User: What surface does this minibinder cover on its target, a plant O-methyltransferase dimerisation domain-containing protein from Bacteroidales bacterium Barb6XT?

Target: MFTEYWKYLTVNAACRLGLFDALKIPMTAKELGGQLNLNERNLTILLKALCSIDFLKYDDSKFSLNEKSTLLTENNPESLKYACMNWAGEH

Starting binder: SLLDGYTVYVYVRENKDGDEVLIIIIANKNNPKEVAVFAVGGLDEEEFLDLLFDEEFRPPGLTKEEILEAIEWVMENPEKFIEMFIEFIKQN

Modelled complex:
Amino acid sequence: MFTEYWKYLTVNAACRLGLFDALKIPMTAKELGGQLNLNERNLTILLKALCSIDFLKYDDSKFSLNEKSTLLTENNPESLKYACMNWAGEH
Amino acid sequence: SLLDGYTVYVYVRENKDGDEVLIIIIANKNNPKEVAVFAVGGLDEEEFLDLLFDEEFRPPGLTKEEILEAIEWVMENPEKFIEMFIEFIKQN
Repeated sequence: MFTEYWKYLTVNAACRLGLFDALKIPMTAKELGGQLNLNERNLTILLKALCSIDFLKYDDSKFSLNEKSTLLTENNPESLKYACMNWAGEH
Repeated sequence: SLLDGYTVYVYVRENKDGDEVLIIIIANKNNPKEVAVFAVGGLDEEEFLDLLFDEEFRPPGLTKEEILEAIEWVMENPEKFIEMFIEFIKQN
């Protein structure tokens, strides 16, 4: 229960930061932090958390989308991004 | 900022399968009842509670009761928790 709830909260935070939309290509934490104007150390914590719950891939020092996080991009016609962000507001 | 006056603790532990689990605690320095606790990674609820009540795990200055209240607070206040978490990611 807690683990599923907290996975959702973590993914929701990533959606609100525009993290999945920024990953148009595989990027390092430094590149992504620069693009989003975020602290690299703190962003790396979020990125690793997303990898541990299978919402990002990590290879050769770069993070990239997977099938699940692709569904959370704004440009995806099947996007669940806004449904994900709205769940916290309705709780 | 939303995190002014808060301390953020980050812990890495192993679950029963040997996978790394990230635990983040955001605590108000001046009001210990304003605490948010969450775990990211492969813990089920029982496994998380077992780790949380381990004396070597608990952050200094937080009791079991305070941590349980924080878990309940996060469950009752998901929007506020998400805002605090986002502020943590933005903070230098």

Reply: It covers a mostly helical face, running from the target's Met1, Phe2 and Trp6, past Leu9, Ala13 and Leu17, to Asn42, Ile45 and Ala49. The binder's first two helices meet the N-terminal end, its strands cover Trp6 and Ile45, and its third helix stretches from Tyr5 to Asn42. All structures and outcomes here are computed, so experiments could show different effects.

User: What happens with F85K and I89L in the binder?

Reply: The variant is predicted to bind worse, so the starting design remains the parent. In that parent, Phe85 rests on target Thr10, Ala13 and Leu46, and Ile89 nestles among Leu17, Leu38, Leu43 and Leu46. The variant cannot be placed reliably. Burying lysine's charge is a plausible cost, though I89L may contribute.

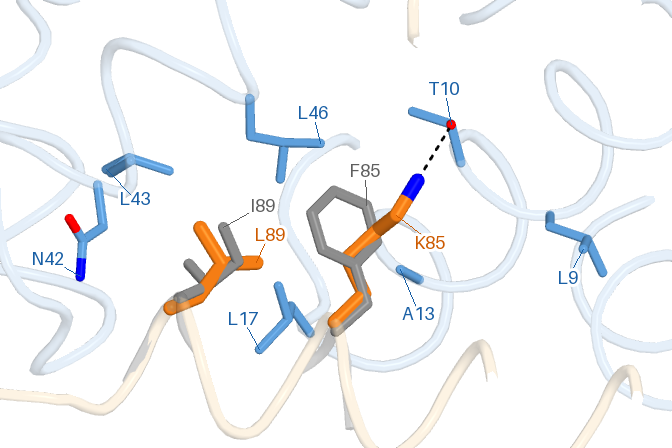
F85K and I89L near target Ala13, Leu17 and Leu46, with old side chains gray, new ones orange and target residues blue. Throughout, dashed lines are the polar contacts of just the one model drawn; the text counts only contacts that most of the models share.

User: And G41Y with F81I?

Reply: Predicted affinity is about the same, and neither is kept. Tyr41 fills space that loop glycine left open, reaching target Lys7, Ala49 and Ile53 and hydrogen bonding to Thr10. Ile81 retains phenylalanine's contact with target Leu9. Binder Val40 and Ile71 lose contacts, perhaps offsetting the gains.

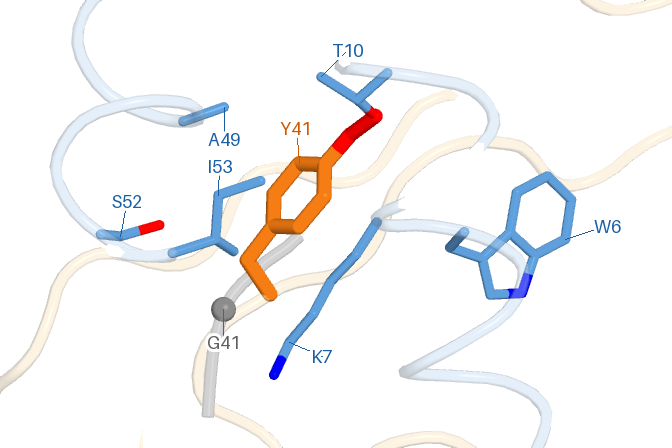
G41Y beside target Lys7, Thr10, Ala49 and Ile53.

User: What about G42D, E45D and I82L?

Reply: This variant is predicted to bind better and becomes the parent. Glu45 simply lay against target Met1 and Phe2. The shorter Asp45 adds hydrogen bonds to the Phe2 and Thr3 backbone and the Thr3 side chain, as aspartate often does where a helix begins. Leu82 keeps target Leu9, Asn12 and Ala13 but leaves Arg16, while Asp42 only grazes the target. The new bonds are an appealing explanation, though no mutation is isolated.

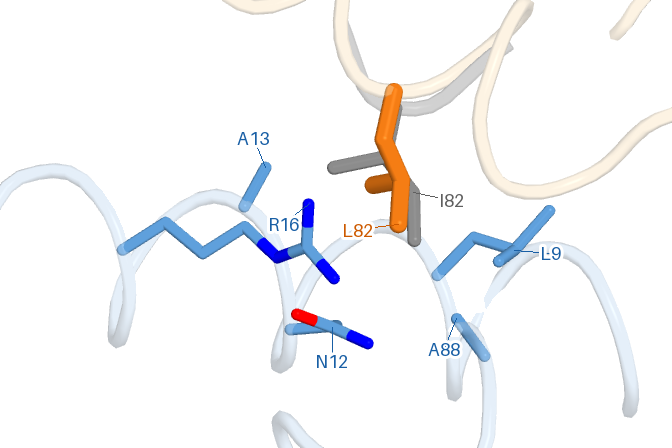
I82L among target Leu9, Asn12, Ala13 and Arg16.

User: How do E87A and K90R fare?

Reply: They are predicted to be harmless but no help, and the parent stands. Position 87, on the third helix, has no lasting target contact either way. Arg90 lies along target Leu17 and Leu38 as lysine did, both having a long hydrocarbon stem.

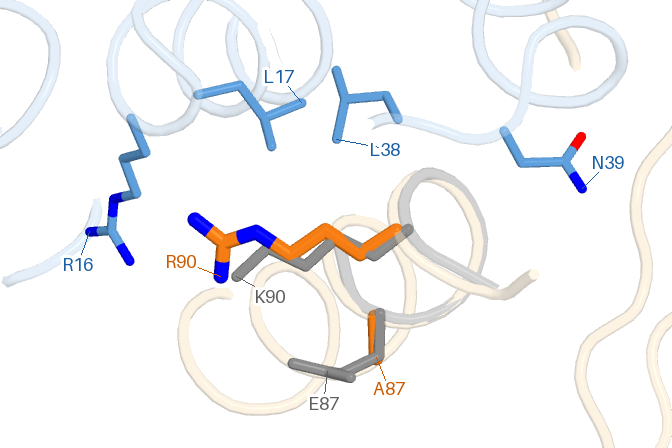
K90R and E87A, with target Arg16, Leu17 and Leu38.

User: And L43R with L82A?

Reply: Expect a much weaker binder, so both are dropped. Leu82 covered target Leu9, Asn12 and Ala13, whereas alanine hardly reaches Asn12, and binder Glu79 loses its salt bridge to Arg16. Loop residue Arg43 gains a backbone hydrogen bond to target Thr3. Lost packing at 82 seems the likelier cause.

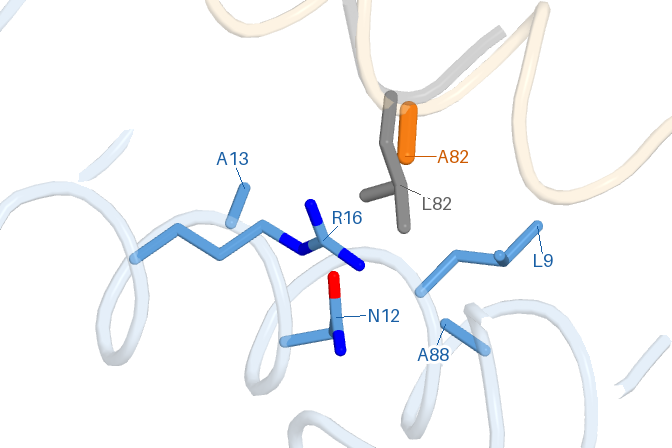
L82A facing target Leu9, Asn12 and Ala13.

User: What do I71L and L82D do?

Reply: The variant scores below the parent and is set aside. Leu71, on the second helix, still meets target Phe2 and Trp6. Asp82 trades leucine's packing for a hydrogen bond to target Asn12, and the Glu79 bridge to Arg16 again disappears. A polar bond probably cannot replace nonpolar cover here.

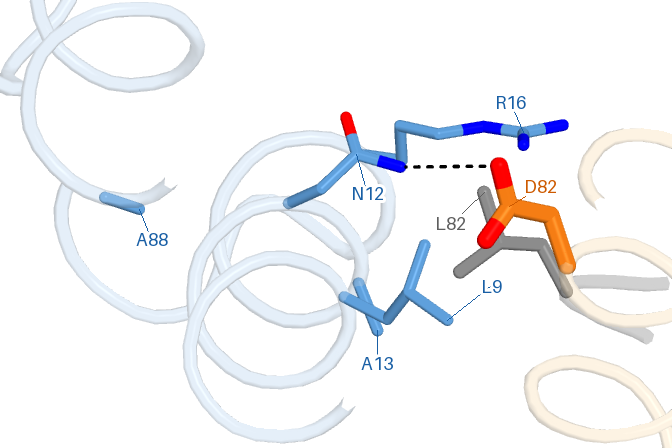
L82D near target Leu9, Asn12 and Arg16.

User: How about D45S and L82Y?

Reply: Predicted affinity is lower, so the parent stays. Ser45 retains only part of aspartate's bonding to the target's N-terminus. Tyr82 hydrogen bonds to target Asn12 and Arg16 but gives up Leu9, and binder Glu83 replaces Glu79 as Arg16's partner. Either mutation could be responsible.

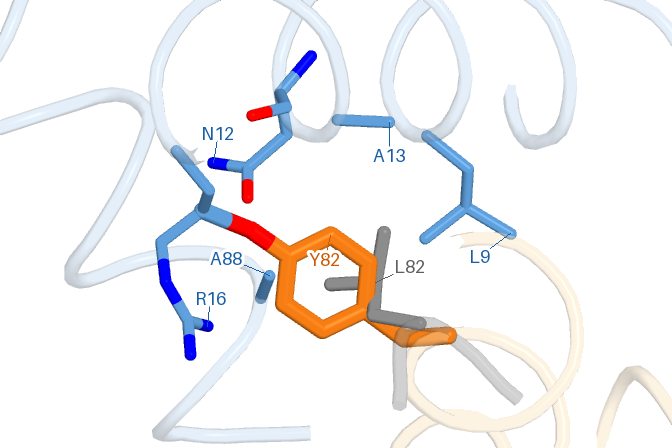
L82Y beside target Asn12, Ala13 and Arg16.

User: And A39S with D42N?

Reply: The variant scores level with the parent and is not adopted. Ser39, on the third strand, touches target Trp6 as alanine did. Asn42, like aspartate, only skims target Lys7, Ser52 and Ile53, suggesting the charge matters little in this parent.

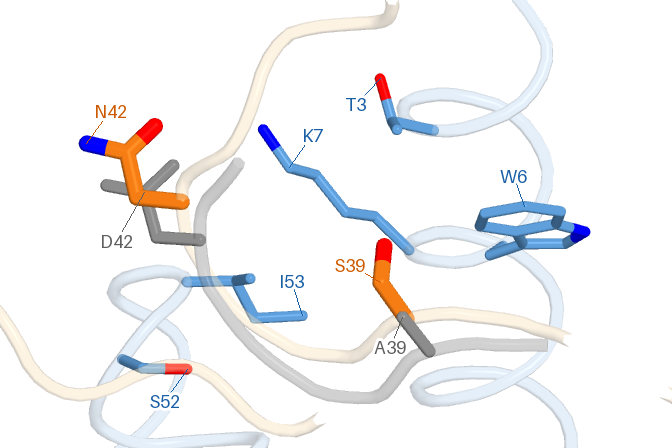
A39S and D42N near target Trp6, Lys7 and Ser52.

User: What comes of V40F and D45T?

Reply: They are predicted to be very harmful and are discarded. Valine on the third strand touched target Ala49, and Phe40 extends to Thr10 and Ile45 too. Thr45, however, loses all of aspartate's hydrogen bonds, keeping just a contact with target Phe2. That loss may dominate, though the bulky ring could also disturb the fit.

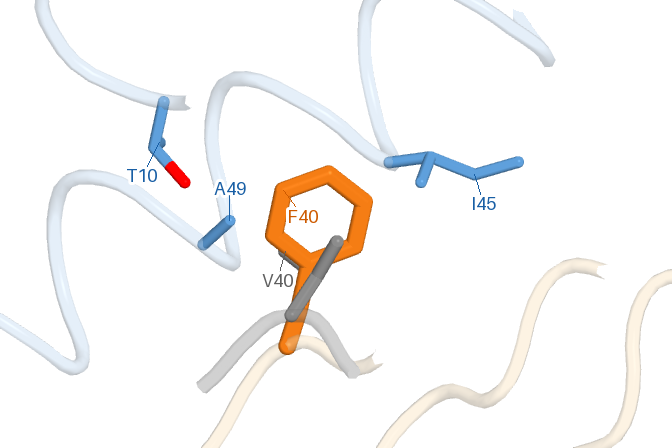
V40F against target Thr10, Ile45 and Ala49.

User: What about D45E, I86V, F88N and K90E?

Reply: This variant is predicted to bind far worse, leaving the parent in place. No dependable complex emerges, so explanations are tentative. The mutations remove the aspartate bonded to the target's N-terminus, shorten the isoleucine against Ala13 and Leu17, strip the ring from Asn42 and Ile45, and put an acid where lysine met Leu17 and Leu38.

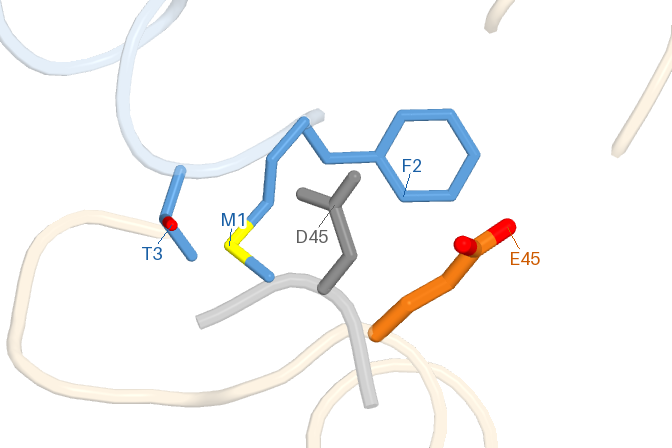
D45E beside target Met1, Phe2 and Thr3.

User: And D44H, F48E, F88M and K90H?

Reply: The variant scores far below the parent and is dropped, with its placement uncertain. Loop residue Asp44 scarcely met the target, but Phe48 covered target Phe2 and Trp6, Phe88 covered Ile45, and Lys90 lay along Leu17 and Leu38. Glutamate seems ill suited to that aromatic patch, though the blame cannot be divided.

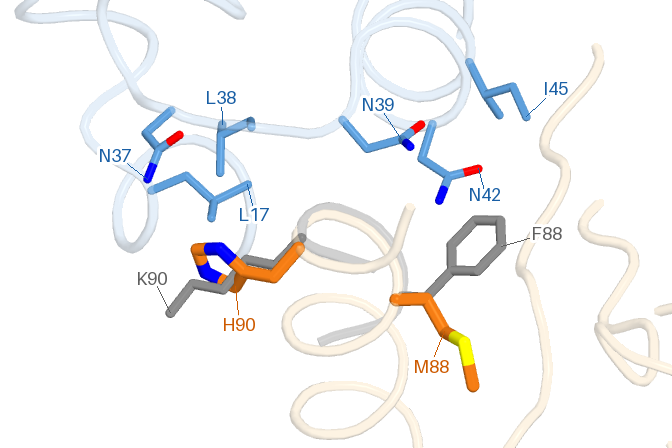
K90H and F88M near target Leu17, Leu38, Asn42 and Ile45.

User: How do V10T, F38M, L43I and I71A fare?

Reply: Together they are predicted to be helpful, giving a new parent. Flexible Met38, on the third strand, keeps phenylalanine's contact with target Trp6 and adds Leu9, which binder Phe81 releases. Ile43 settles against target Thr3 and bonds to it through the backbone, where leucine only brushed it. Ala71 still meets target Phe2 and Trp6, and position 10 stays clear of the target. A closer fit around the target's first helix may explain the gain.

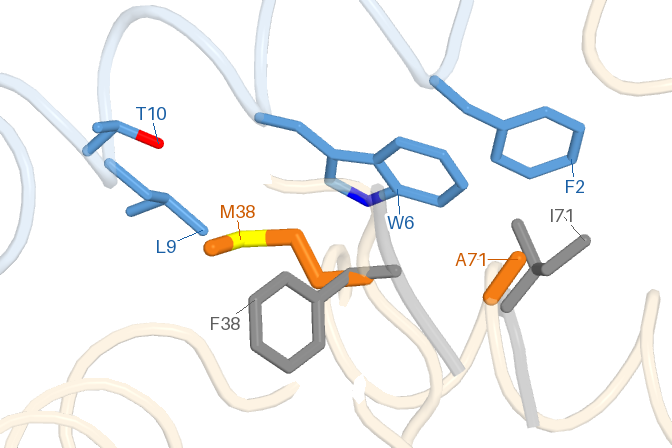
F38M and I71A near target Phe2, Trp6 and Leu9.

User: And L22T with K90R?

Reply: Predicted affinity is higher, and both carry forward. Thr22, on the second strand, touches target Ile45 as leucine did, and Arg90 keeps Leu17 and Leu38, so the contacts do not explain the gain. The earlier variant containing K90R scored level, which hints at L22T, but its parent and companion mutation differed.

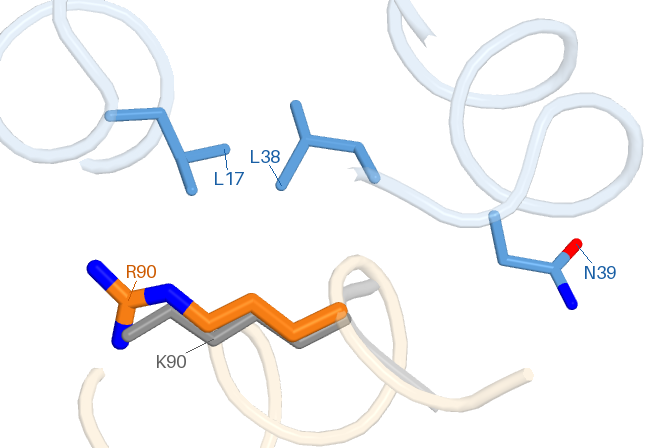
K90R alongside target Leu17, Leu38 and Asn39.

User: What do F85M and F88P do?

Reply: The result is expected to be a much weaker binder, and neither is kept. Met85 holds target Ala13 but loses Leu46, while Pro88 holds Asn42 but loses Ile45. Binder Glu20 also loses its salt bridge to target Lys48. Removing both rings probably loosens the packing, and proline may distort the third helix.

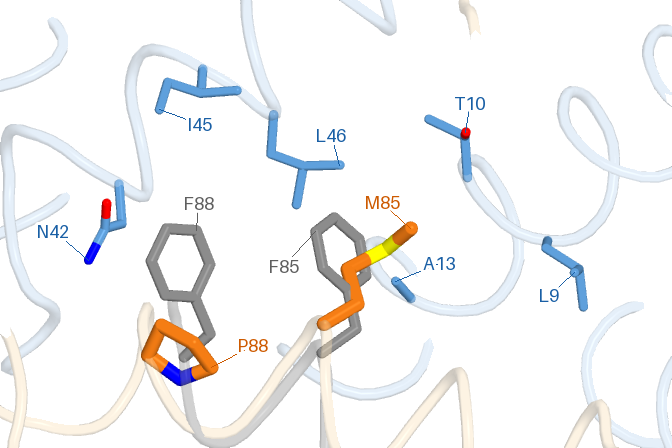
F85M and F88P near target Ala13, Asn42, Ile45 and Leu46.

User: How about V37A and F88W?

Reply: This variant scores above the parent and replaces it. Trp88 keeps phenylalanine's backbone hydrogen bond to target Asn42 and its contacts with Asn42 and Ile45. Strand residue 37 only skims target Trp6 either way. Elsewhere, binder Ile89 gains target Leu46 and Asp42 gains Ile53, while other contacts lapse. The broader ring may cover its site better, but V37A could share the credit.

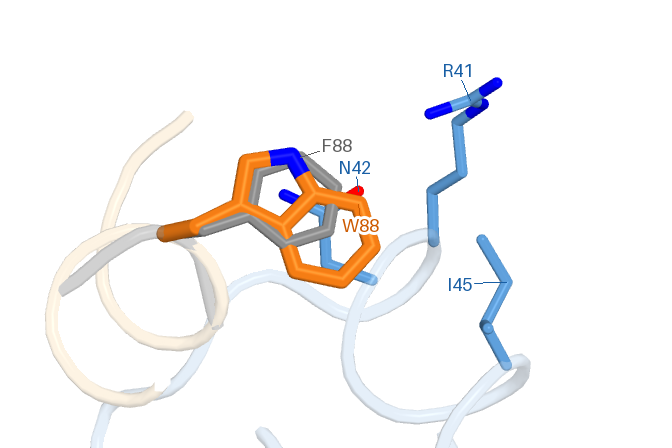
F88W beside target Arg41, Asn42 and Ile45.

User: And G41Y with I86M?

Reply: Predicted affinity is far lower, so the parent stays. Gly41 sat loosely near target Ala49 and Ile53, and Ile86 fitted against Ala13, Arg16 and Leu17. The variant has no trustworthy arrangement. G41Y was tolerated alongside F81I, which casts suspicion on methionine, although this parent may have less room for tyrosine.

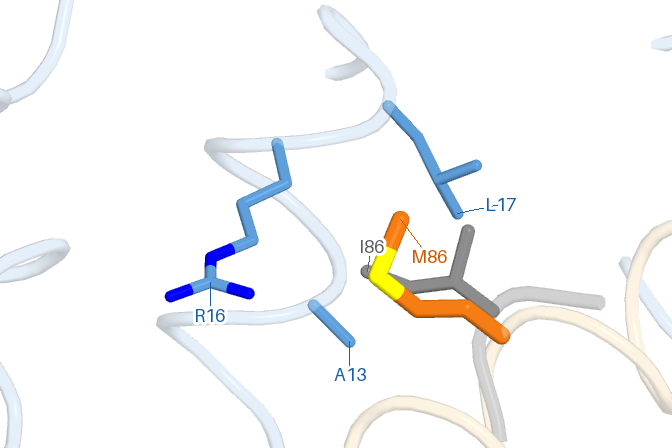
I86M facing target Ala13, Arg16 and Leu17.

User: What about D45H, A71K, F85Y and I86R?

Reply: The variant is predicted to bind worse and is not kept. His45 loses aspartate's hold on the target's N-terminus, and Lys71 slips off Trp6, scarcely reaching Phe2. Arg86 keeps isoleucine's contacts but brings positive charge close to target Arg16. Tyr85 adds target Leu9 and a hydrogen bond to Thr10, apparently too little to compensate.

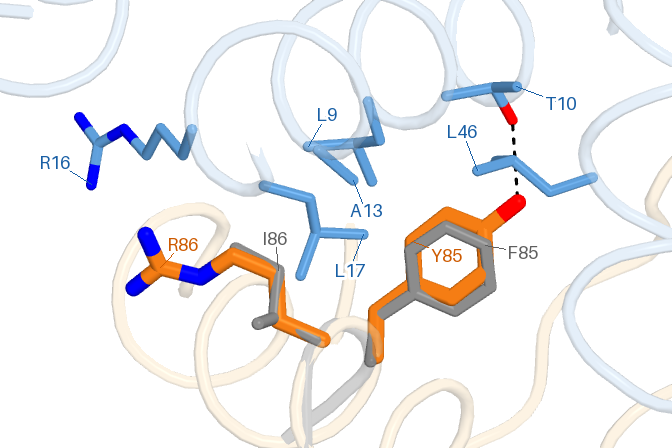
I86R and F85Y near target Thr10, Ala13, Arg16 and Leu17.

User: Which design comes out best overall?

Reply: The one made by V37A and F88W, which also inherits V10T, L22T, F38M, G42D, L43I, E45D, I71A, I82L and K90R. It is predicted to bind far better than the start, with a confidently modelled interface.

Its sequence: SLLDGYTVYTYVRENKDGDEVTIIIIANKNNPKEVAAMAVGDIDDEEFLDLLFDEEFRPPGLTKEEILEAAEWVMENPEKFLEMFIEWIRQN

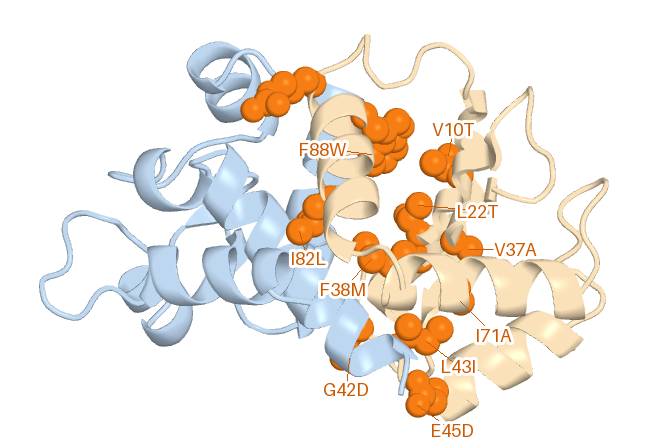
The final complex, with the target pale blue, the binder pale orange and side chains that differ from the start as orange spheres.

User: So what does this target want from a binder?

Reply: The predictions favor a nonpolar third helix with polar anchors around it, though mutations came in groups and individual preferences are inferred. That helix does best with leucine at 82 over target Leu9 and Ala13, phenylalanine at 85, isoleucines at 86 and 89 around Leu17, and a large aromatic at 88 over Ile45. Lysine or arginine suits position 90.

At the target's N-terminal end, they favor binder Asp45 bonding to Phe2 and Thr3, Ile43 against Thr3, and nonpolar Met38, Phe48 and Ala71 around Trp6. In the final model, binder Glu79, Glu20 and Asp42 pair with target Arg16, Lys48 and Lys7, respectively.

They disfavor replacing Asp45, putting tiny or polar side chains at 82, placing charges at 48, 71, 85 or 86, and losing the ring at 88. Extra contacts seem to offer little when a variant also gives up these anchors.